Substitutions in a nanobody modelled against a DNA-binding protein from Pseudomonadota

The starting design is a 121-residue nanobody (VHH) that sits against the strands and adjoining loops of its target, a DNA-binding protein from Pseudomonadota. All structures and binding outcomes here are computed, and none has been measured. Residues are numbered sequentially along each chain, not by an antibody scheme.

Target sequence: MKKTLIRAASVVAASVGWTGANAHHALSANYIEEVGEVEGVVVEVFWANPHVHYYVEVTGADGSTRIWDLESSNLNGMASAGWSRDTIQVGDRIRVSGRMGREGRPRLALDRESLEIIE

Starting design: QVQLVESGGGLVQAGGSLRLSCAASGFTGTIDPAWWYRQAPGKEREWVAAIVWGSGSTWYADSVKGRFTISRDNAKNTVYLQMNSLKPEDTAVYYCNVPIYDTGNRLGLYWGQGTQVTVSA

Predicted complex (target, then binder):
Amino acid sequence: MKKTLIRAASVVAASVGWTGANAHHALSANYIEEVGEVEGVVVEVFWANPHVHYYVEVTGADGSTRIWDLESSNLNGMASAGWSRDTIQVGDRIRVSGRMGREGRPRLALDRESLEIIE
Amino acid sequence: QVQLVESGGGLVQAGGSLRLSCAASGFTGTIDPAWWYRQAPGKEREWVAAIVWGSGSTWYADSVKGRFTISRDNAKNTVYLQMNSLKPEDTAVYYCNVPIYDTGNRLGLYWGQGTQVTVSA
Repeated sequence: MKKTLIRAASVVAASVGWTGANAHHALSANYIEEVGEVEGVVVEVFWANPHVHYYVEVTGADGSTRIWDLESSNLNGMASAGWSRDTIQVGDRIRVSGRMGREGRPRLALDRESLEIIE
Repeated sequence: QVQLVESGGGLVQAGGSLRLSCAASGFTGTIDPAWWYRQAPGKEREWVAAIVWGSGSTWYADSVKGRFTISRDNAKNTVYLQMNSLKPEDTAVYYCNVPIYDTGNRLGLYWGQGTQVTVSA
């Protein structure tokens, strides 16, 4: 059985009221409403404006790898949700969900409540 | 194939100026956004500035606001960092970073080799 750990910033509890469906009715230029799930190893954390990005290396069934861009909010939005630079670190294996990128691009609009940190 | 070449670093006295460049080549995809980061000895890499390719909108870390200006030349795929009123605290290796999607929708993260900036008191 896979052990799922959510870091102390367990955004689920702190941000339950802020992950509302209301915020993502409108499609951005880069994302669709279909939700996907990504699991992989974090290879970069760009803690920056205009959006924080987590880049995750995902290994396919054939052993090939691809990098996914997990885009979140600006720095103020991250802080308001209780996330910090240390919430997800390079080398962590994580599983997350979010609205998928248009045209098959390997990107997600990260749903912070979905975060699972895996050993 | 993809190359990022930073240049423009050097030794300068406090209060001086330097202009960094990051030229990207060897790709057929798109860039968005472009970032400057820096890393001082014994410290973690920190974000300095960002520019959104399409709109040209810019963002800065609080420690450099009003002193540094990021810009770009779309035709040359080059990002610049104008650094004014330099302080010893700005001493670091400066890196550019660009995410690029190729024509097959593969995402690559590309870093330059870095350029040293040293600001003497």

The binder uses its framework as well as its CDR loops. Its Trp35, Tyr37, Asn97 and Trp111 gather around target Phe46, while its Leu107 and Leu109 rest on target Tyr55. Binder Trp47 and Trp59 cover the target loop from Ala48 to Pro50, and binder Tyr101 and Asn105 reach the loop carrying target Arg105. Framework Arg45 forms a salt bridge with target Glu44. Each design is made from the running best, initially the starting design, and compared with it.

Design 1. With R106D in CDR3, predicted affinity falls. Binder Arg106 hydrogen-bonds to the backbone of target Thr65 and lies against target Arg66 despite their like charges. Aspartate forms a salt bridge with Arg66 but loses the hydrogen bond and the packing, which the charge pairing apparently does not repay.

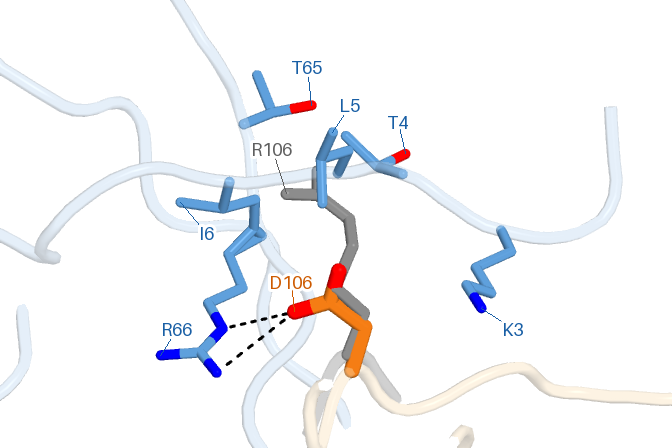
R106D near target Thr65 and Arg66, with the old side chain in gray, the new one in orange and target residues in blue. Throughout, dashed lines are the polar contacts of just the one model drawn; the description keeps to bonds found in a majority of the models.

Design 2. W59Y+N105H+R106E is predicted to be severely damaging. In the running best, Trp59 of CDR2 covers target Asn49 and Pro50, binder Asn105 hydrogen-bonds to target Glu103 and Arg105, and binder Arg106 bonds to target Thr65. The variant cannot be placed reliably, so its contacts are unknown, and the loss cannot be assigned to any one substitution.

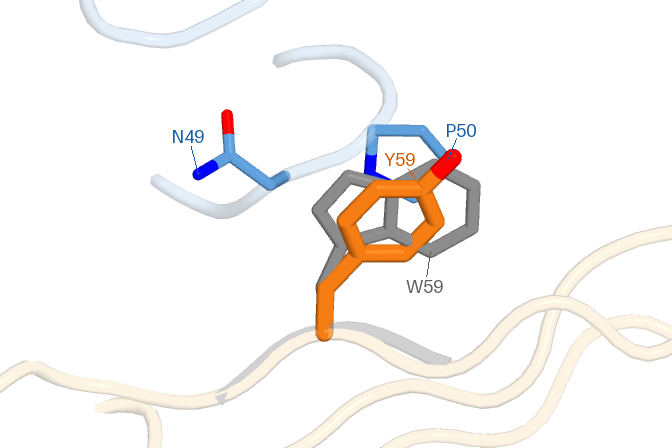
W59Y beside target Asn49 and Pro50, with the variant laid onto the earlier design's pose.

Design 3. N105F in CDR3 is computed to be strongly unfavorable. Binder Asn105 hydrogen-bonds to target Arg105 and to the backbone of target Glu103. No dependable binding mode emerges with phenylalanine, whose larger side chain cannot form such bonds and probably suits this polar loop poorly.

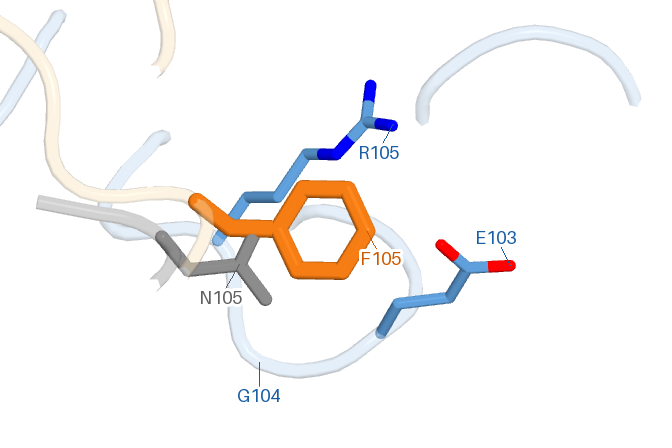
N105F with target Glu103, Gly104 and Arg105.

Design 4. P99A in CDR3 leaves predicted affinity about the same and is not kept. Both proline and alanine only graze target Tyr55. Elsewhere, binder Trp35 gains contact with that tyrosine while binder Tyr37 loses contact with target Phe46, changes that may offset each other.

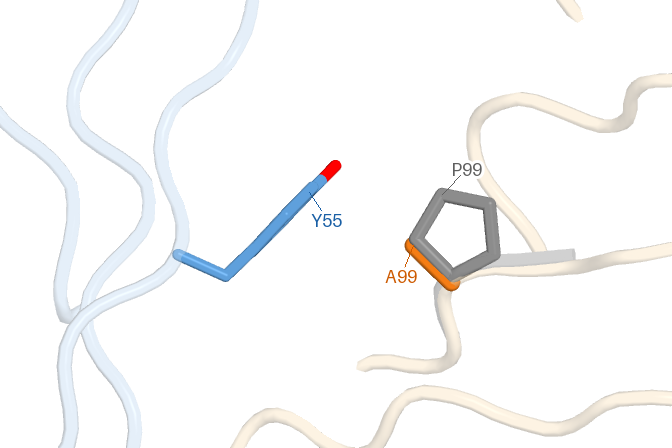
P99A beside target Tyr55.

Design 5. G54S in CDR2 is predicted to be tolerated, with no gain. Neither glycine nor serine makes lasting contact with the target, so the added hydroxyl presumably has nothing to engage across the interface. The binder keeps Gly54.

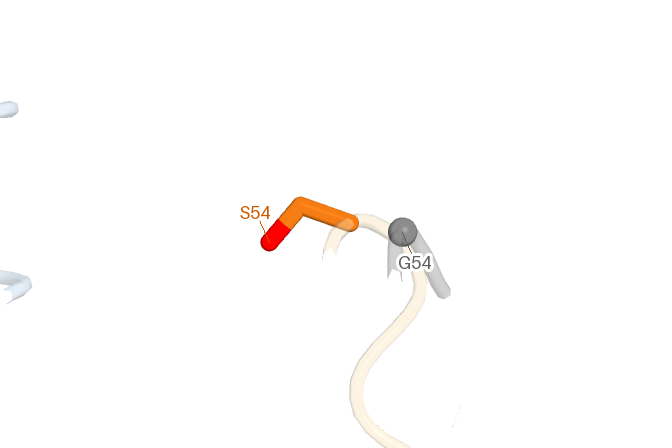
G54S, with no target residue close enough to be drawn.

Design 6. Predicted affinity falls sharply with W35M+Y101D+L107F. Beforehand, binder Trp35 lies on target Phe46 and His53, binder Tyr101 on target Arg105 and Pro106, and binder Leu107 on target Tyr55, Ile67 and Asp69. The substitutions remove two aromatic side chains and enlarge an aliphatic one. The resulting complex is too uncertain to interpret, and their effects cannot be separated here.

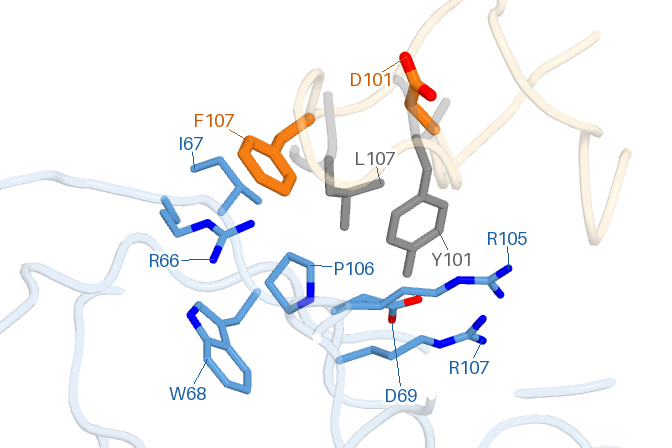
L107F and Y101D among target Ile67, Trp68, Asp69, Arg105 and Pro106.

Design 7. N97D+N105D+L109P, all in CDR3, is computed to be unfavorable, and the binder adopts a different pose. Its residue 97 leaves target Phe46 for a salt bridge with target Arg105, and its residue 105 loses its hydrogen bonds to the target. Where binder Leu109 met target Glu44 and Tyr55, proline meets target Ala29, Asn30 and Arg102. The new arrangement seems a poor exchange for packing on the aromatic strand residues.

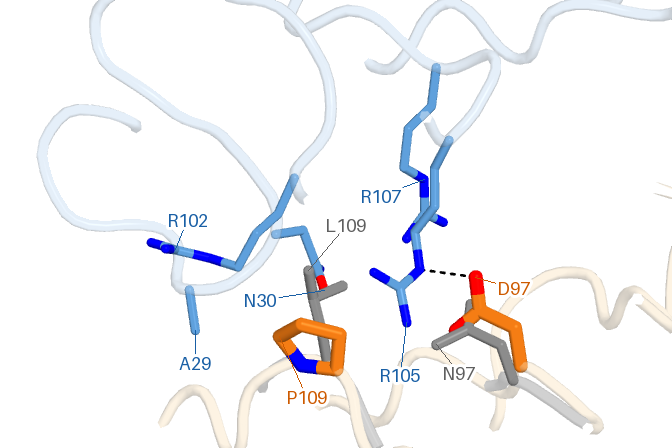
L109P and N97D near target Ala29, Asn30, Arg102 and Arg105, with the old binder laid onto the new pose.

Design 8. Y101R in CDR3 brings a large fall in predicted affinity. The binder's tyrosine ring rests against target Arg105 and Pro106, whereas the arginine variant has no reliable placement. A plausible reason is that it removes a flat packing surface and brings positive charge to a target loop that already carries Arg105 and Arg107.

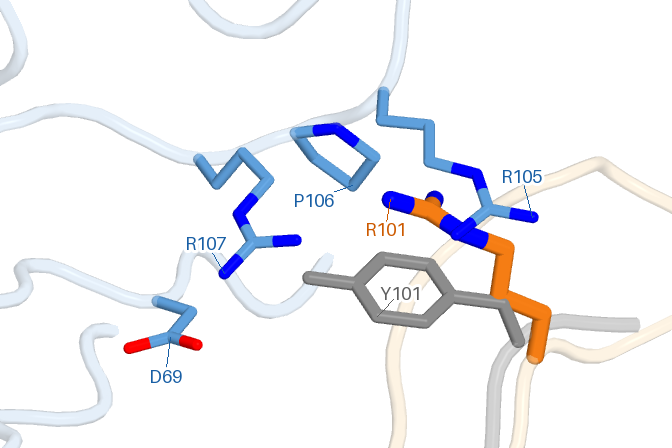
Y101R near target Asp69, Arg105, Pro106 and Arg107, with the variant laid onto the earlier design's pose.

Design 9. L107Y in CDR3 is predicted to be highly damaging. Binder Leu107 fits against Tyr55, Ile67 and Asp69 on the target's strands. With tyrosine the docking becomes uncertain, perhaps because a long, rigid ring cannot occupy a site suited to a compact, branched side chain.

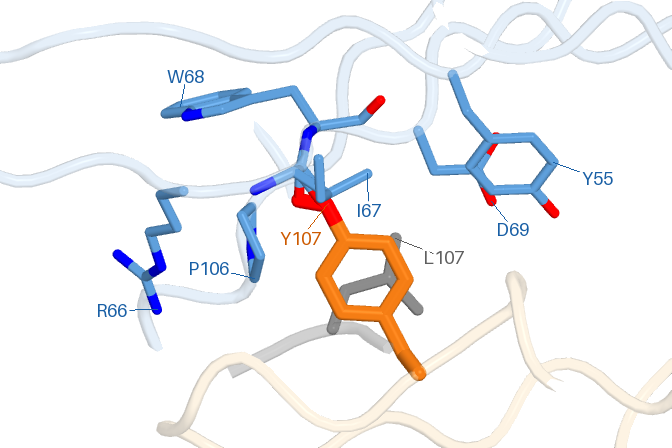
L107Y among target Tyr55, Ile67, Trp68 and Asp69.

Design 10. For L107F, predicted affinity falls steeply. Phenylalanine reaches the same target residues as leucine, and binder Trp35 gains a hydrogen bond to the backbone of target Asn49. However, binder Arg106 loses its bond to target Thr65 and its proximity to target Arg66, suggesting that the ring displaces this stretch of CDR3. This substitution alone could account for the loss in design 6. The starting design remains the running best.

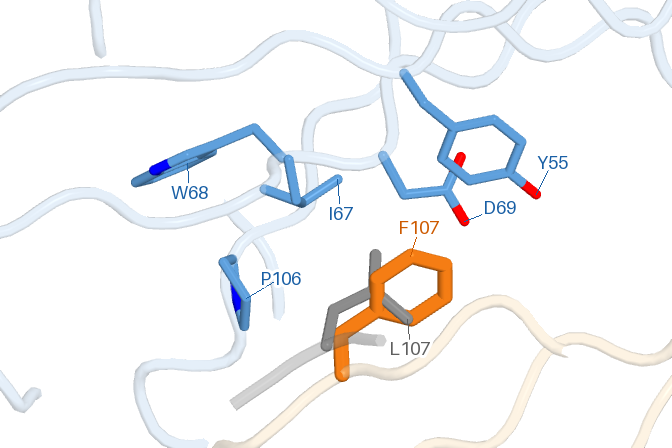
L107F with target Tyr55, Ile67, Trp68 and Asp69.

Design 11. With V52E+T58S+L109V, predicted affinity rises, and this design becomes the running best. In CDR2, Val52 only brushes target Pro50, while Glu52 and both versions of residue 58 make no persistent target contact. In CDR3, Leu109 lies on target Glu44 and Tyr55, and the shorter valine lies on target Phe46 and Tyr55. Binder Trp111 gains a hydrogen bond to target Glu44, and binder Trp35 and Asn105 gain packing on target Tyr55 and Gly104, respectively. A closer hydrophobic fit at the aromatic patch is a reasonable explanation, but none of the three substitutions is tested alone.

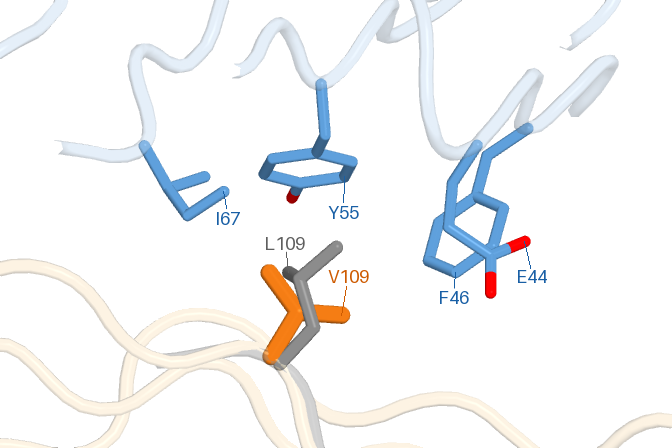
L109V with target Glu44, Phe46, Tyr55 and Ile67.

Design 12. L107F, made on the new running best, is computed to be very unfavorable. Binder Leu107 now contacts target Trp68 as well as Tyr55, Ile67 and Asp69, and the phenylalanine variant yields no trustworthy complex. Shortening nearby binder residue 109 does not appear to have made room for a ring.

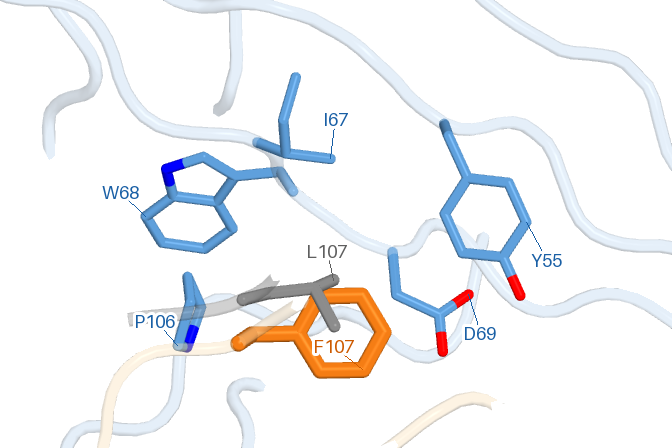
L107F near target Tyr55, Ile67, Trp68, Asp69 and Pro106.

Design 13. With L107Y on the same background, predicted affinity falls greatly. Leucine's packing on target Tyr55 and Ile67 to Asp69 gives way to an uncertain pose. Since phenylalanine also fares badly, the size and shape of the ring are likelier causes than the hydroxyl.

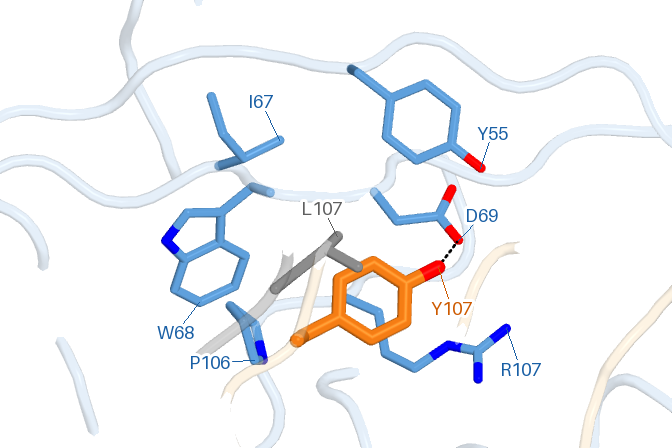
L107Y near target Tyr55, Ile67, Trp68, Asp69 and Arg107.

Design 14. W59I in CDR2 is predicted to be severely damaging. Binder Trp59 lies against target Asn49 and Pro50, and with isoleucine the binder cannot be positioned with confidence. Aromatic rings commonly stack well on proline, and a smaller, branched side chain probably cannot replace the broad indole face.

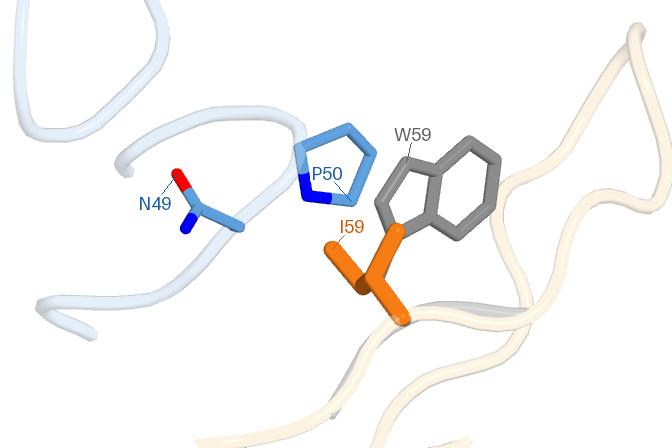
W59I beside target Asn49 and Pro50, with the variant laid onto the earlier design's pose.

Design 15. P99A is computed to be favorable on this background and is carried forward. Binder residue 99 still only skims target Tyr55, while binder Tyr37 and Asn105 lose their packing on target Phe46 and Gly104, respectively. These contacts do not explain the gain. Because the same substitution is neutral in design 4, its value appears to depend on the changes from design 11, possibly through greater backbone freedom in CDR3.

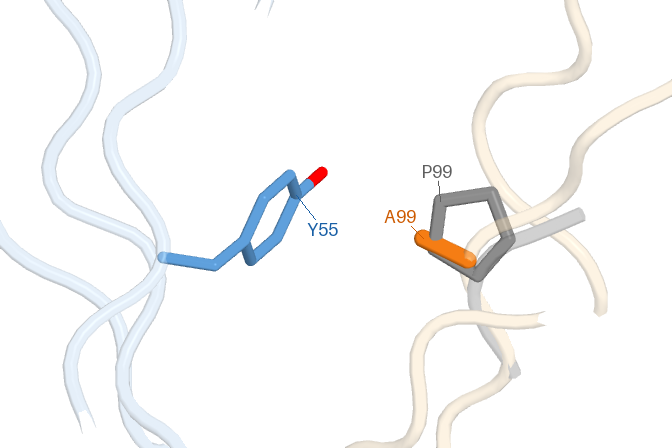
P99A next to target Tyr55.

Design 16. Predicted affinity rises with P33W in CDR1, which joins the running best. Binder Pro33 makes only glancing contact with target His53 and Tyr55, whereas tryptophan packs against target Pro50, His51 and His53. The indole probably covers ring surfaces that proline cannot reach. Neighboring binder Asp32 gains a salt bridge with target Arg107, though it also approaches the like charge of target Asp69. Binder Tyr37 regains target Phe46, and binder Asn105 stops packing on target Arg105.

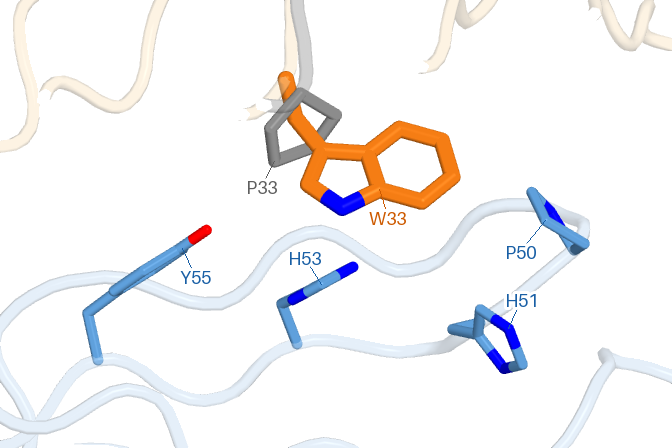
P33W with target Pro50, His51, His53 and Tyr55.

Design 17. Y101F+R106N+L107K is computed to be strongly unfavorable. Binder Tyr101 spans target Arg105 to Arg107 and hydrogen-bonds to the latter, while phenylalanine keeps only target Pro106. Binder Arg106 merely lies near target Arg66, and asparagine gains packing there and on target Ile67 and Pro106, plus a bond to the Ile67 backbone. However, binder Lys107 keeps none of leucine's contacts, and binder Asn105 loses its hydrogen bonds. A charge at the largely hydrophobic leucine site is a plausible cause, although it is not isolated.

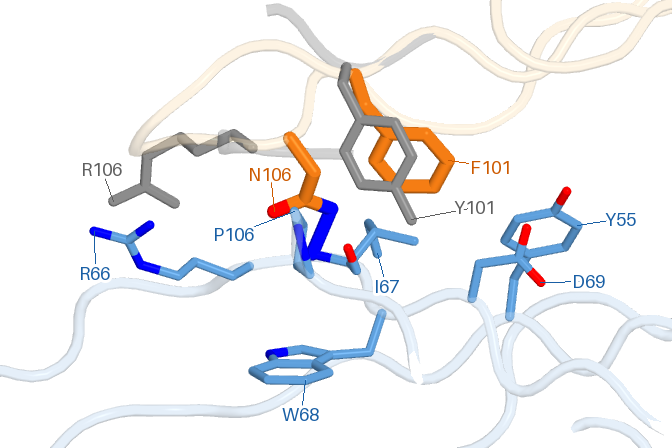
Y101F and R106N near target Arg66, Ile67 and Pro106, with the old binder laid onto the new pose.

Design 18. R106T is predicted to be tolerated but offers no advantage, and it is not kept. Threonine removes the like-charge pairing with target Arg66 and makes no stable contact of its own, while binder Asn105 loses its hydrogen bond to target Arg105. Any relief from repulsion may be small, or canceled by that loss.

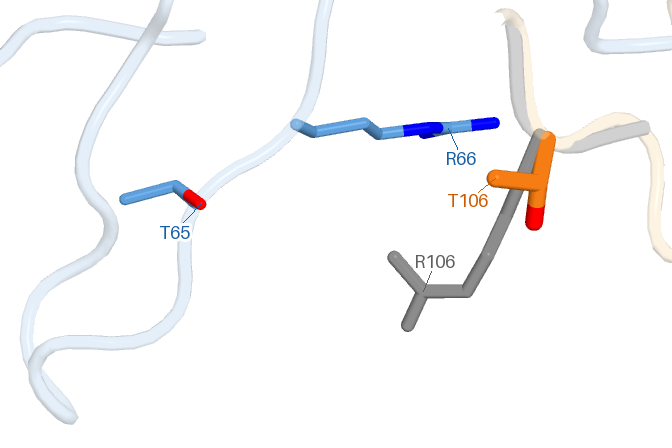
R106T beside target Thr65 and Arg66.

Design 19. With L107F on the current running best, predicted affinity again falls sharply. Leucine sits on target Tyr55, Ile67, Trp68 and Asp69, and the variant has no well-defined binding mode. The site's apparent intolerance of a ring thus persists after the substitutions at binder positions 33 and 99.

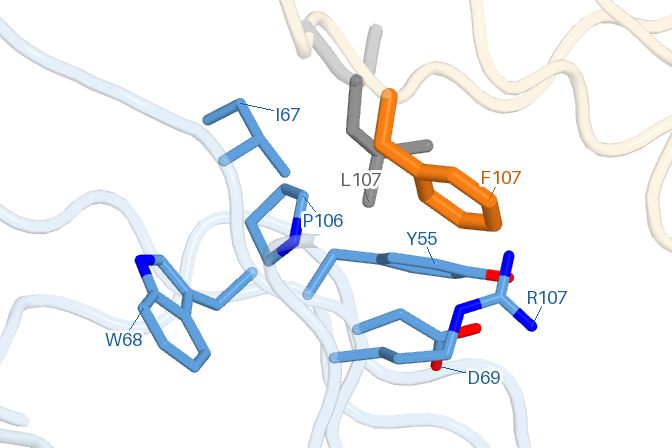
L107F among target Tyr55, Ile67, Trp68, Asp69, Pro106 and Arg107.

The best design overall is design 16, which carries P33W+V52E+T58S+P99A+L109V. Its predicted affinity is far higher than that of the starting design, and its interface is modelled with confidence.

Final design: QVQLVESGGGLVQAGGSLRLSCAASGFTGTIDWAWWYRQAPGKEREWVAAIEWGSGSSWYADSVKGRFTISRDNAKNTVYLQMNSLKPEDTAVYYCNVAIYDTGNRLGVYWGQGTQVTVSA

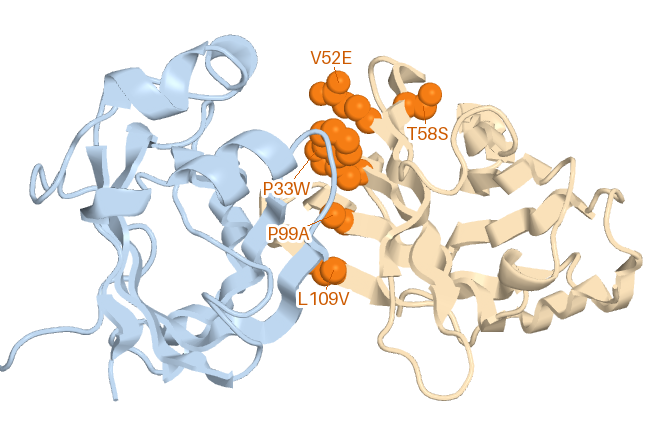
The whole final complex, with the target in pale blue, the binder in pale orange and side chains that differ from the start as orange spheres.

The predictions favor a binder that covers target Phe46 and Tyr55 with aromatic and compact side chains, supplied here by its Trp35, Tyr37, Asn97, Ala99, Val109 and Trp111. Of these, Val109 is supported only as part of a combination, and Ala99 helps only after that combination is present. Around target Pro50, they favor broad rings, with tryptophan at binder positions 33 and 59. Along the target loop from Glu103 to Arg107, they favor keeping the ring and hydrogen bonding of binder Tyr101 and the small polar amide of binder Asn105, with binder Asp32 offering an opposite charge. Binder position 107 is best left as leucine, against target Tyr55 and Ile67 to Asp69.

On the binder, the predictions argue against an aromatic ring at 107, phenylalanine at 105, arginine at 101 and isoleucine at 59. They also give no reward for correcting the charge at binder position 106, where aspartate is unfavorable and threonine is neutral.